# Antibody replacements on the surface of a CYTH domain-containing protein

The surface covered by this antibody Fv belonged to a CYTH domain-containing protein from Flavobacteriaceae. It combined a helical face, where hydrophobic side chains lay among charged ones, with neighbouring strands and loops.

Target sequence: MKFNWISEKEIDDSLKKFCIDLEYHLRPRITRFLMERLELECEGDFSSFYFDVDLTSEKLRIGPKTPLSLTQKIIFDFQSEFGTFTFPQPKPSI

Starting antibody: VH: QVQLVQSGAEVKKPGASVKVSCKAFGYNFTNHLLHWVRQAPGQGLEWVGWIDPYDGETNYAQKFQGRVTMTRDTSISTAYMELSRLRSDDTAVYYCARLNQIFLILRIWGQGTMVTVSS VL: DIQMTQSPSSVSASVGDRVTIACRASESISLFLNWYQQRPGKAPQLLIYAAVFLASGVPSRFSGSGSGTDFTLTINSLQPEDFATYYCQQDYGDTRTFGGGTKLEIK

Predicted complex (target, then binder):
């Protein structure tokens, strides 16, 4: 699987290092999610998967290069597990 | 809606134990670490540890090692933190907070549980 | 363990002011630095993650900067709801360490 990093801030050396370190933690978590759902169909090979990590919007999405047939099988569960968080109540900016 | 709801305030004597609960709503309980953080009156935030609800694995701050036990009951989506051999300086609000596994941030917090240790 | 030092411990300011709060880590933590706001009697709420990114739903008058050991939270055009205590927090590795906090009070 491959990760595409999205930021409105310039991705300098510090941010590159942060993205590498975050990907190290994120990759095993996504692999577990995919193994639980697509083990038989992909036989443990998830190299066709692309993920967009948007640091500006605080979102993780399945990237458009991922085969649509695979995306469609997991998209509901993916959004349920990795979807964008909002607080159930207003922020302190009341 | 995702939220964490904690048990009510407790008053304990020195030497006793307290067990605070944290019930999860609106998400798959086993998919996210739960952290415990405390705050003594008028003081800053202090990390106590985390539990992985998936398998019950724990990691405690050194200060609490040997006095804290974190557990969970997956059938009711509830985590617990038990602190033993209480002393007056354990008087604090105890929070549970859910880790966002994507960005490694504590996004969702419980309302807090006041634990008072006095004679 | 990684120590987080905040300064100042308190600041008195007026609505409309610009306020800056500093946080220093005892060793490099890259961008693994978060900022929280806490109102009296409430749980902390995330403002900034990865030192520089605004959490979803947080007003744009908040901003973060820094990397490595030295970090800053800035509040532009202070609003009445911004009078609270602010904490930095490292998440480098498996542990968390909070700064001592900065109380922002109305002048």

Every structure and outcome here was predicted by computation, and none was measured. Numbering runs sequentially along each chain. Antibody residues are marked heavy or light, and all others belong to the target.

At the start, light Leu31, light Phe32 and light Ala50 gathered around Phe18 on the helix. The heavy CDR3 loop reached from the helix to the strands, where heavy Arg107 paired with Glu58. Each mutant was made from the current lead and compared with it.

## Heavy p.Arg107Tyr

Heavy p.Arg107Tyr, in CDR3, brought a large predicted loss. Arginine had formed a salt bridge with Glu58 and rested against Phe87. The mutant could not be placed reliably on the target, so blaming the missing positive charge was only an inference.

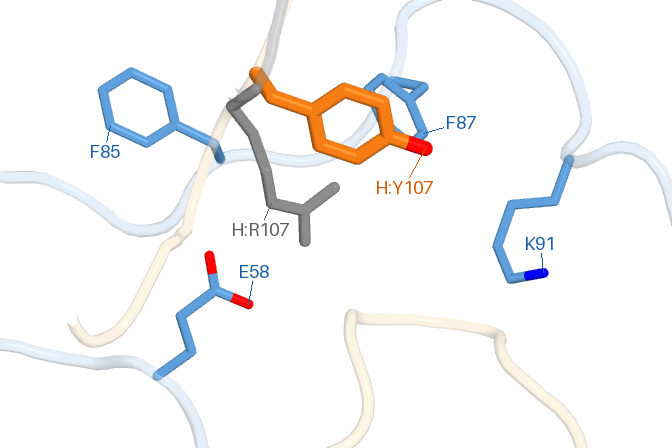
Heavy p.Arg107Tyr is overlaid on the earlier pose near target Glu58 and Phe87, with the old side chain gray, the new one orange and target residues blue. Each close-up shows one of several predicted models, with close polar atoms joined by dashes; a bond that most other predictions lack is treated as absent in the text.

## Light p.Phe32Gly

With light p.Phe32Gly, in CDR1, predicted affinity decreased sharply. The ring had lain against Phe18 and Asp21. No dependable complex emerged, but glycine has no side chain and presumably left that part of the helix uncovered.

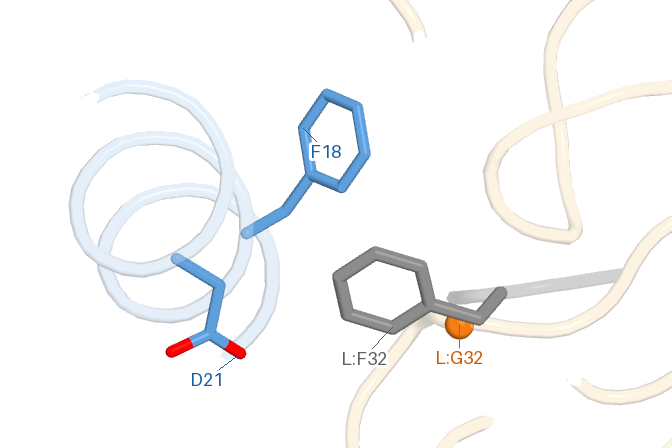
Light p.Phe32Gly is shown beside target Phe18 and Asp21.

## Heavy p.Arg107Trp

Heavy p.Arg107Trp badly underperformed in silico, and its placement was uncertain. Tryptophan offered a broad ring that might have suited Phe87, but it could not reproduce arginine's charge pairing with Glu58.

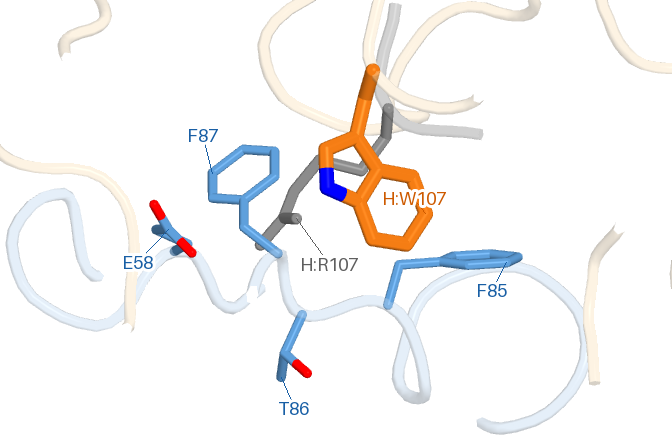
Heavy p.Arg107Trp appears with target Glu58, Phe85 and Phe87.

## Light p.Phe53Trp

A large predicted loss followed light p.Phe53Trp in CDR2. Phenylalanine had nestled among Ser7, Lys9, Leu15 and Leu55. The larger indole may not have fitted there, although the model was too uncertain to show this.

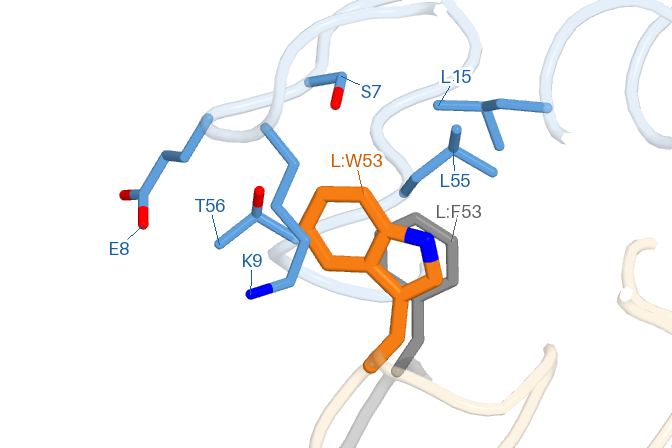
Light p.Phe53Trp is drawn among target Ser7, Lys9, Leu15 and Leu55.

## Light p.Phe32Ile

Light p.Phe32Ile greatly decreased predicted affinity and gave no trustworthy binding geometry. Isoleucine is hydrophobic but branched, which suggested that the patch at Phe18 and Asp21 needed the reach or flatness of a ring.

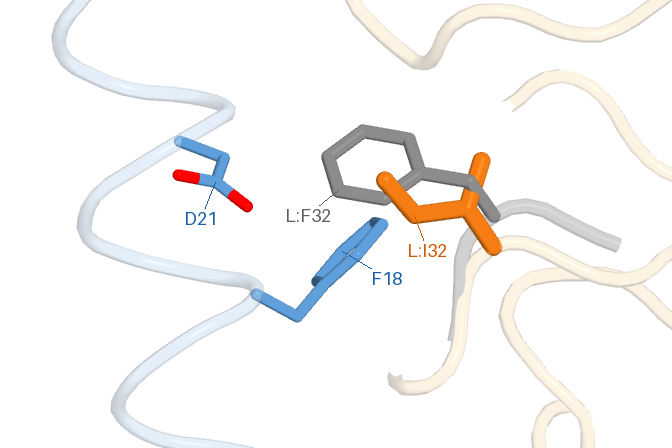
Light p.Phe32Ile is shown with target Phe18 and Asp21.

## Heavy p.Leu99Glu

Heavy p.Leu99Glu, in CDR3, produced a predicted gain and was carried forward. Leucine had made no consistent target contact, whereas glutamate formed a salt bridge with Arg29 on the helix. Nearby, heavy Gln101 settled against Arg29, hydrogen-bonded to it through its own backbone, and also bonded to Glu81. The new charge pair probably helped position this stretch of the loop.

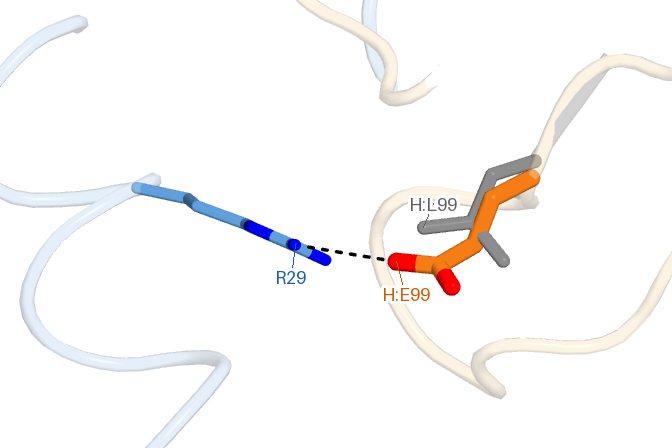
Heavy p.Leu99Glu is shown beside target Arg29.

## Heavy p.Arg107Trp with heavy Glu99

In the new background, heavy p.Arg107Trp again caused a large predicted loss. Arginine had engaged Glu58 and Phe85, while tryptophan lay against Phe87 and Pro88. Heavy Gln101 also lost both new hydrogen bonds. Ring packing apparently could not make up for these polar links.

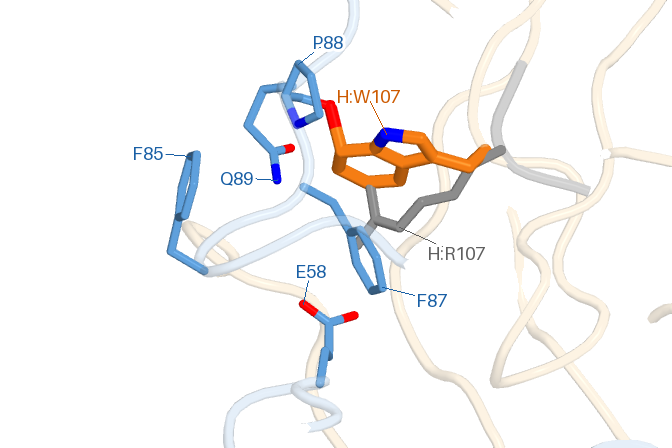
Heavy p.Arg107Trp appears with target Glu58, Phe85, Phe87 and Pro88.

## Light p.Phe32Tyr

Light p.Phe32Tyr underperformed the current lead in silico by a wide margin. It added only a hydroxyl to the ring that had met Phe18 and Asp21. Crowding or burial of that polar group may have been costly, but no reliable structure was available to check.

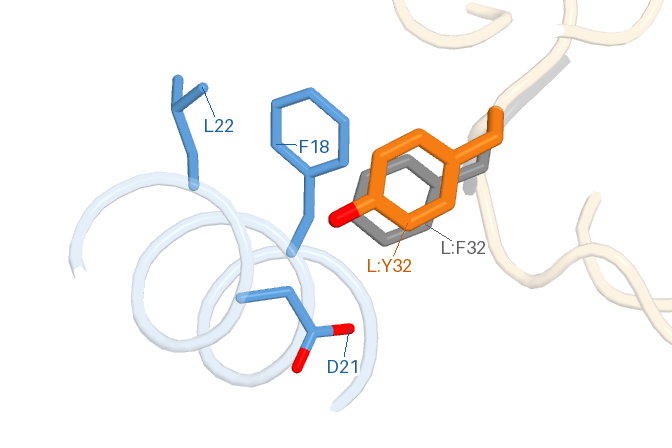
Light p.Phe32Tyr is drawn near target Phe18, Asp21 and Leu22.

## Light p.Phe32Met

Predicted affinity fell steeply with light p.Phe32Met. Methionine still reached Phe18 but lost Asp21, and several heavy CDR3 contacts rearranged. A flexible chain seemed to replace only part of the surface supplied by a rigid ring.

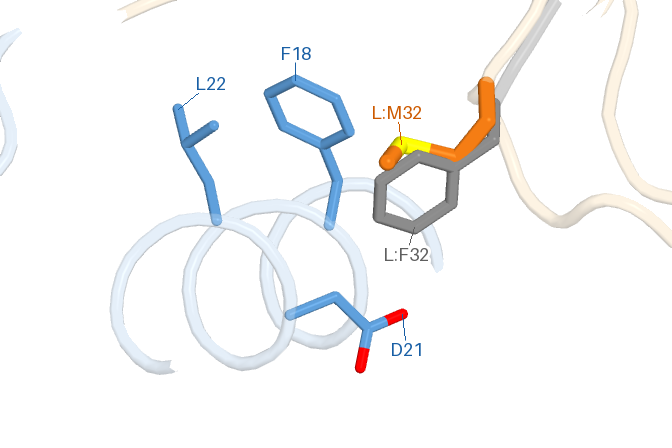
Light p.Phe32Met is shown with target Phe18, Asp21 and Leu22.

## Heavy p.Arg107His

Heavy p.Arg107His gave a predicted loss, though a milder one than the larger rings had. Histidine hydrogen-bonded to Glu58 but gave up the salt bridge and the Phe85 contact. Being shorter and mostly neutral, it probably preserved only part of arginine's contribution.

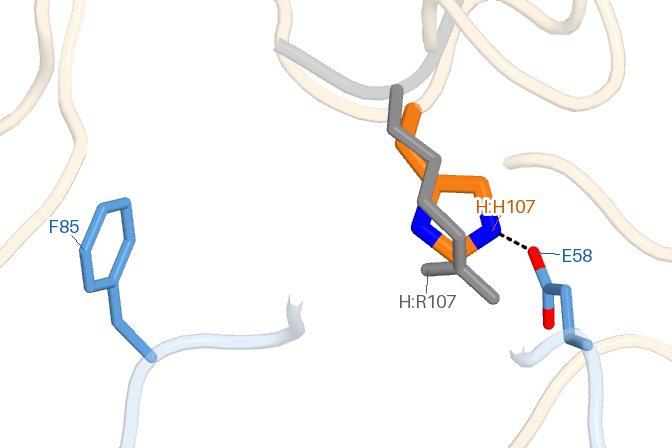
Heavy p.Arg107His appears beside target Glu58 and Phe85.

## Light p.Phe32Ser

For light p.Phe32Ser, the predicted loss was large. The small, polar serine only grazed Phe18 and no longer met Asp21. The antibody shifted, separating heavy Leu104 from Leu22 and heavy Phe103 from Lys59, although the latter binder residue gained Leu22. The original ring may therefore have helped seat both chains.

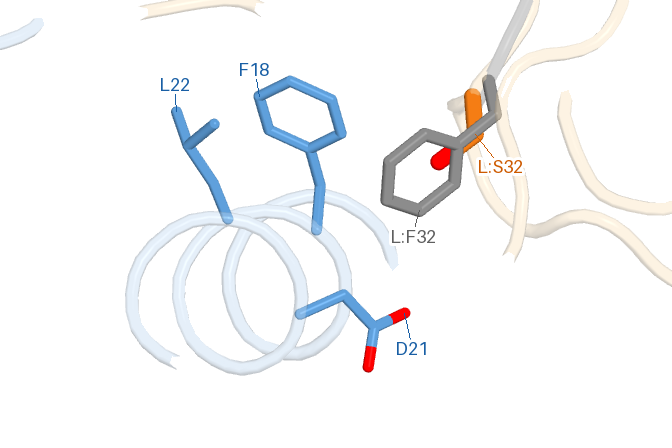
Light p.Phe32Ser is drawn with target Phe18, Asp21 and Leu22.

## Light p.Ser30Lys

Light p.Ser30Lys, in CDR1, left predicted affinity essentially unchanged and was not kept. Serine had just brushed Ser14 and Phe18, while lysine formed a salt bridge with Asp21. However, heavy Glu99 lost its bridge to Arg29 and heavy Gln101 lost two hydrogen bonds, which plausibly cancelled the benefit.

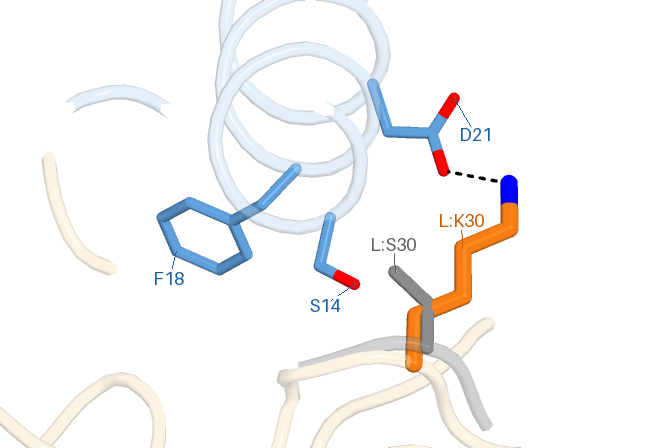
Light p.Ser30Lys is shown near target Ser14, Phe18 and Asp21.

## Light p.Ser30Val

The light p.Ser30Val mutant outperformed the current lead in silico and took its place. Valine turned serine's glancing contact into packing against Lys17 and Phe18. Heavy Phe103 and light Phe32 both gained Leu22, though a few other heavy-chain contacts lapsed. A compact hydrophobic group seemed well matched to the target's phenyl ring and the nonpolar stem of its lysine.

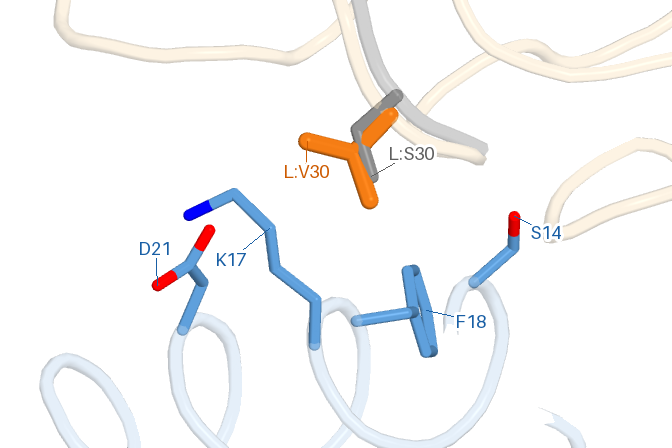
Light p.Ser30Val appears with target Ser14, Lys17, Phe18 and Asp21.

## Light p.Phe32Tyr with light Val30

Beside the new valine, light p.Phe32Tyr once more decreased predicted affinity severely. Phenylalanine had by now touched Leu22 as well as Phe18 and Asp21. The mutant's orientation was unresolved, but the neighbouring replacement had evidently not made a hydroxyl acceptable.

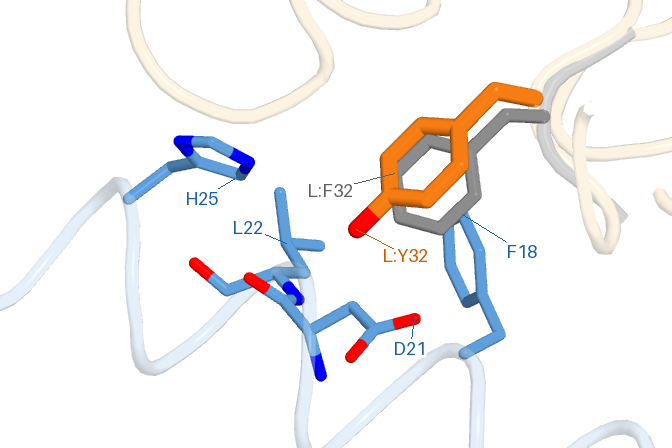
Light p.Phe32Tyr is drawn among target Phe18, Asp21, Leu22 and His25.

## Light p.Ala50Ile

Light p.Ala50Ile, in CDR2, led to a large predicted loss. Isoleucine kept alanine's contact with Phe18 and added Leu55, but the antibody moved. Heavy Leu104 and light Phe32 lost Leu22, and heavy Ile102 lost Phe82. The extra bulk probably acted as a wedge.

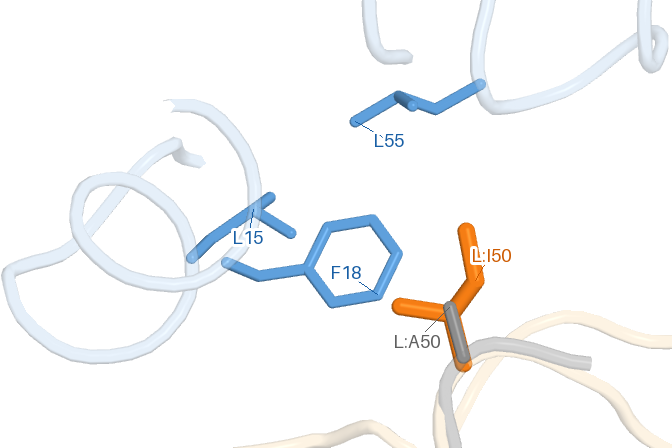
Light p.Ala50Ile is shown with target Leu15, Phe18 and Leu55.

## Light p.Tyr92Lys

In silico, light p.Tyr92Lys in CDR3 strongly underperformed. Tyrosine had only skimmed Lys17 and Asp21, and lysine made a salt bridge with the latter. Meanwhile, heavy Ile102 lost Phe82, heavy Leu104 lost Leu22, and light Ser56 lost its backbone hydrogen bond to Glu58. These scattered losses appeared to outweigh one new charge pair.

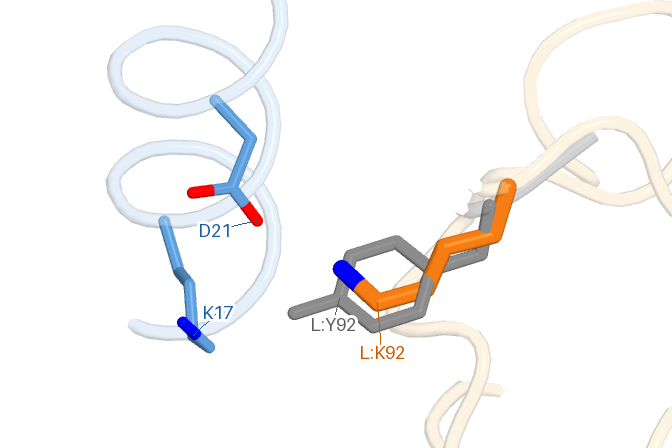
Light p.Tyr92Lys appears beside target Lys17 and Asp21.

## Heavy p.Ile105Tyr

Predicted affinity increased with heavy p.Ile105Tyr in CDR3, and this mutant became the current lead. Isoleucine had hardly reached Glu58, whereas the longer, hydroxyl-bearing tyrosine hydrogen-bonded to it. Further hydrogen bonds joined heavy Tyr54 to Glu36, the heavy Asn100 backbone to Arg29, and light Tyr49 to the Thr56 backbone. Together they probably outweighed some packing lost by heavy Ile102 and heavy Phe103.

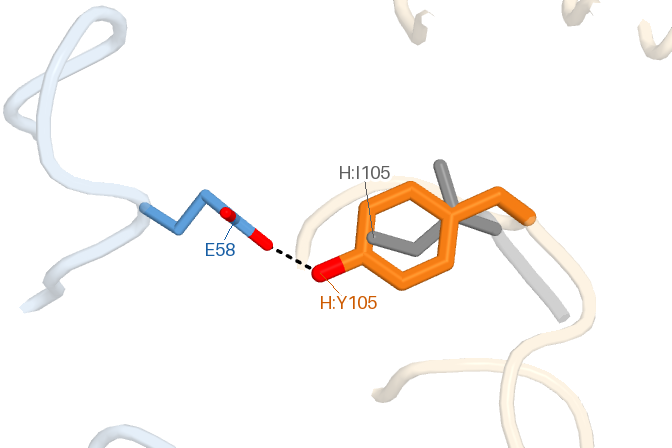
Heavy p.Ile105Tyr is shown next to target Glu58.

## Heavy p.Phe103Ser

Heavy p.Phe103Ser resulted in a predicted loss. This CDR3 ring had spanned Leu22, Leu55 and Glu58, while serine made only faint contact with Leu22 and Glu58. The antibody shifted and, despite new hydrogen bonds elsewhere, heavy Glu99 lost its salt bridge to Arg29. Hydrophobic bulk between helix and strands likely steadied the loop.

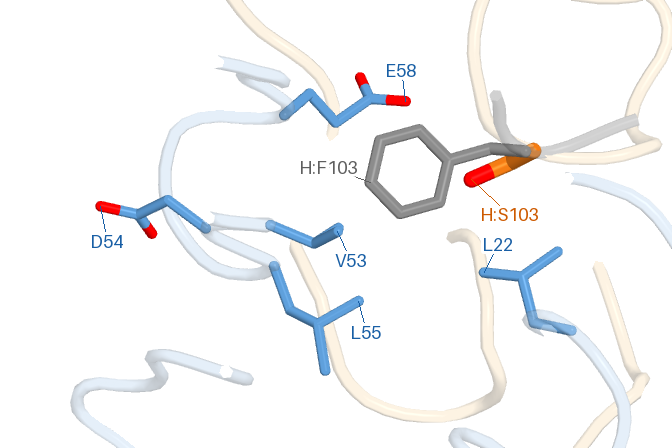
Heavy p.Phe103Ser is drawn with target Leu22, Leu55 and Glu58.

## Heavy p.Leu99Glu, light p.Ser30Val and heavy p.Ile105Tyr together

The best design carried these three replacements. It far outperformed the starting antibody in silico, and its interface was modelled with confidence.

Final antibody: VH: QVQLVQSGAEVKKPGASVKVSCKAFGYNFTNHLLHWVRQAPGQGLEWVGWIDPYDGETNYAQKFQGRVTMTRDTSISTAYMELSRLRSDDTAVYYCARENQIFLYLRIWGQGTMVTVSS VL: DIQMTQSPSSVSASVGDRVTIACRASESIVLFLNWYQQRPGKAPQLLIYAAVFLASGVPSRFSGSGSGTDFTLTINSLQPEDFATYYCQQDYGDTRTFGGGTKLEIK

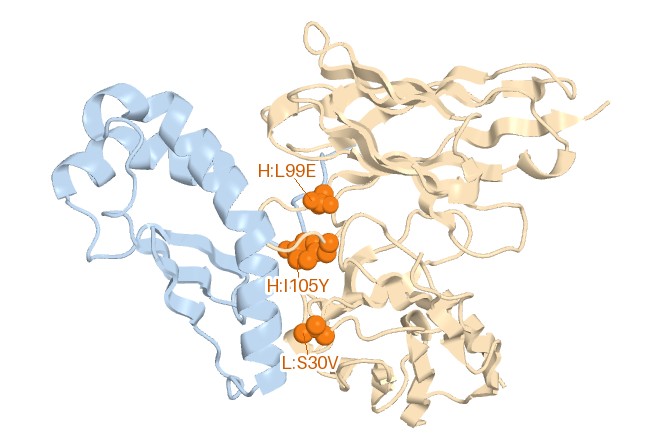
The whole final complex is shown with the target pale blue, the antibody pale orange and the replaced side chains as orange spheres.

On the target helix, the predictions favored closely fitted hydrophobic groups around Phe18 and Leu22: valine at light 30, a small alanine at light 50, and phenylalanine at light 32 and heavy 103. They also favored keeping light Phe53 near Leu15 and Leu55, and light Tyr92, which finally hydrogen-bonded to Asp21. The target's charges were best met by glutamate at heavy 99 for Arg29, and by arginine at heavy 107 plus tyrosine at heavy 105 for Glu58.

The predictions argued against every tested substitute for light Phe32, rings in place of heavy Arg107, extra bulk at light 50 or 53, and shrinking heavy Phe103 to serine. Lysines that paired with Asp21 gave no net benefit. All three predicted gains came at positions with little prior target contact, but a new contact was worth keeping only when the rest of the interface accommodated it.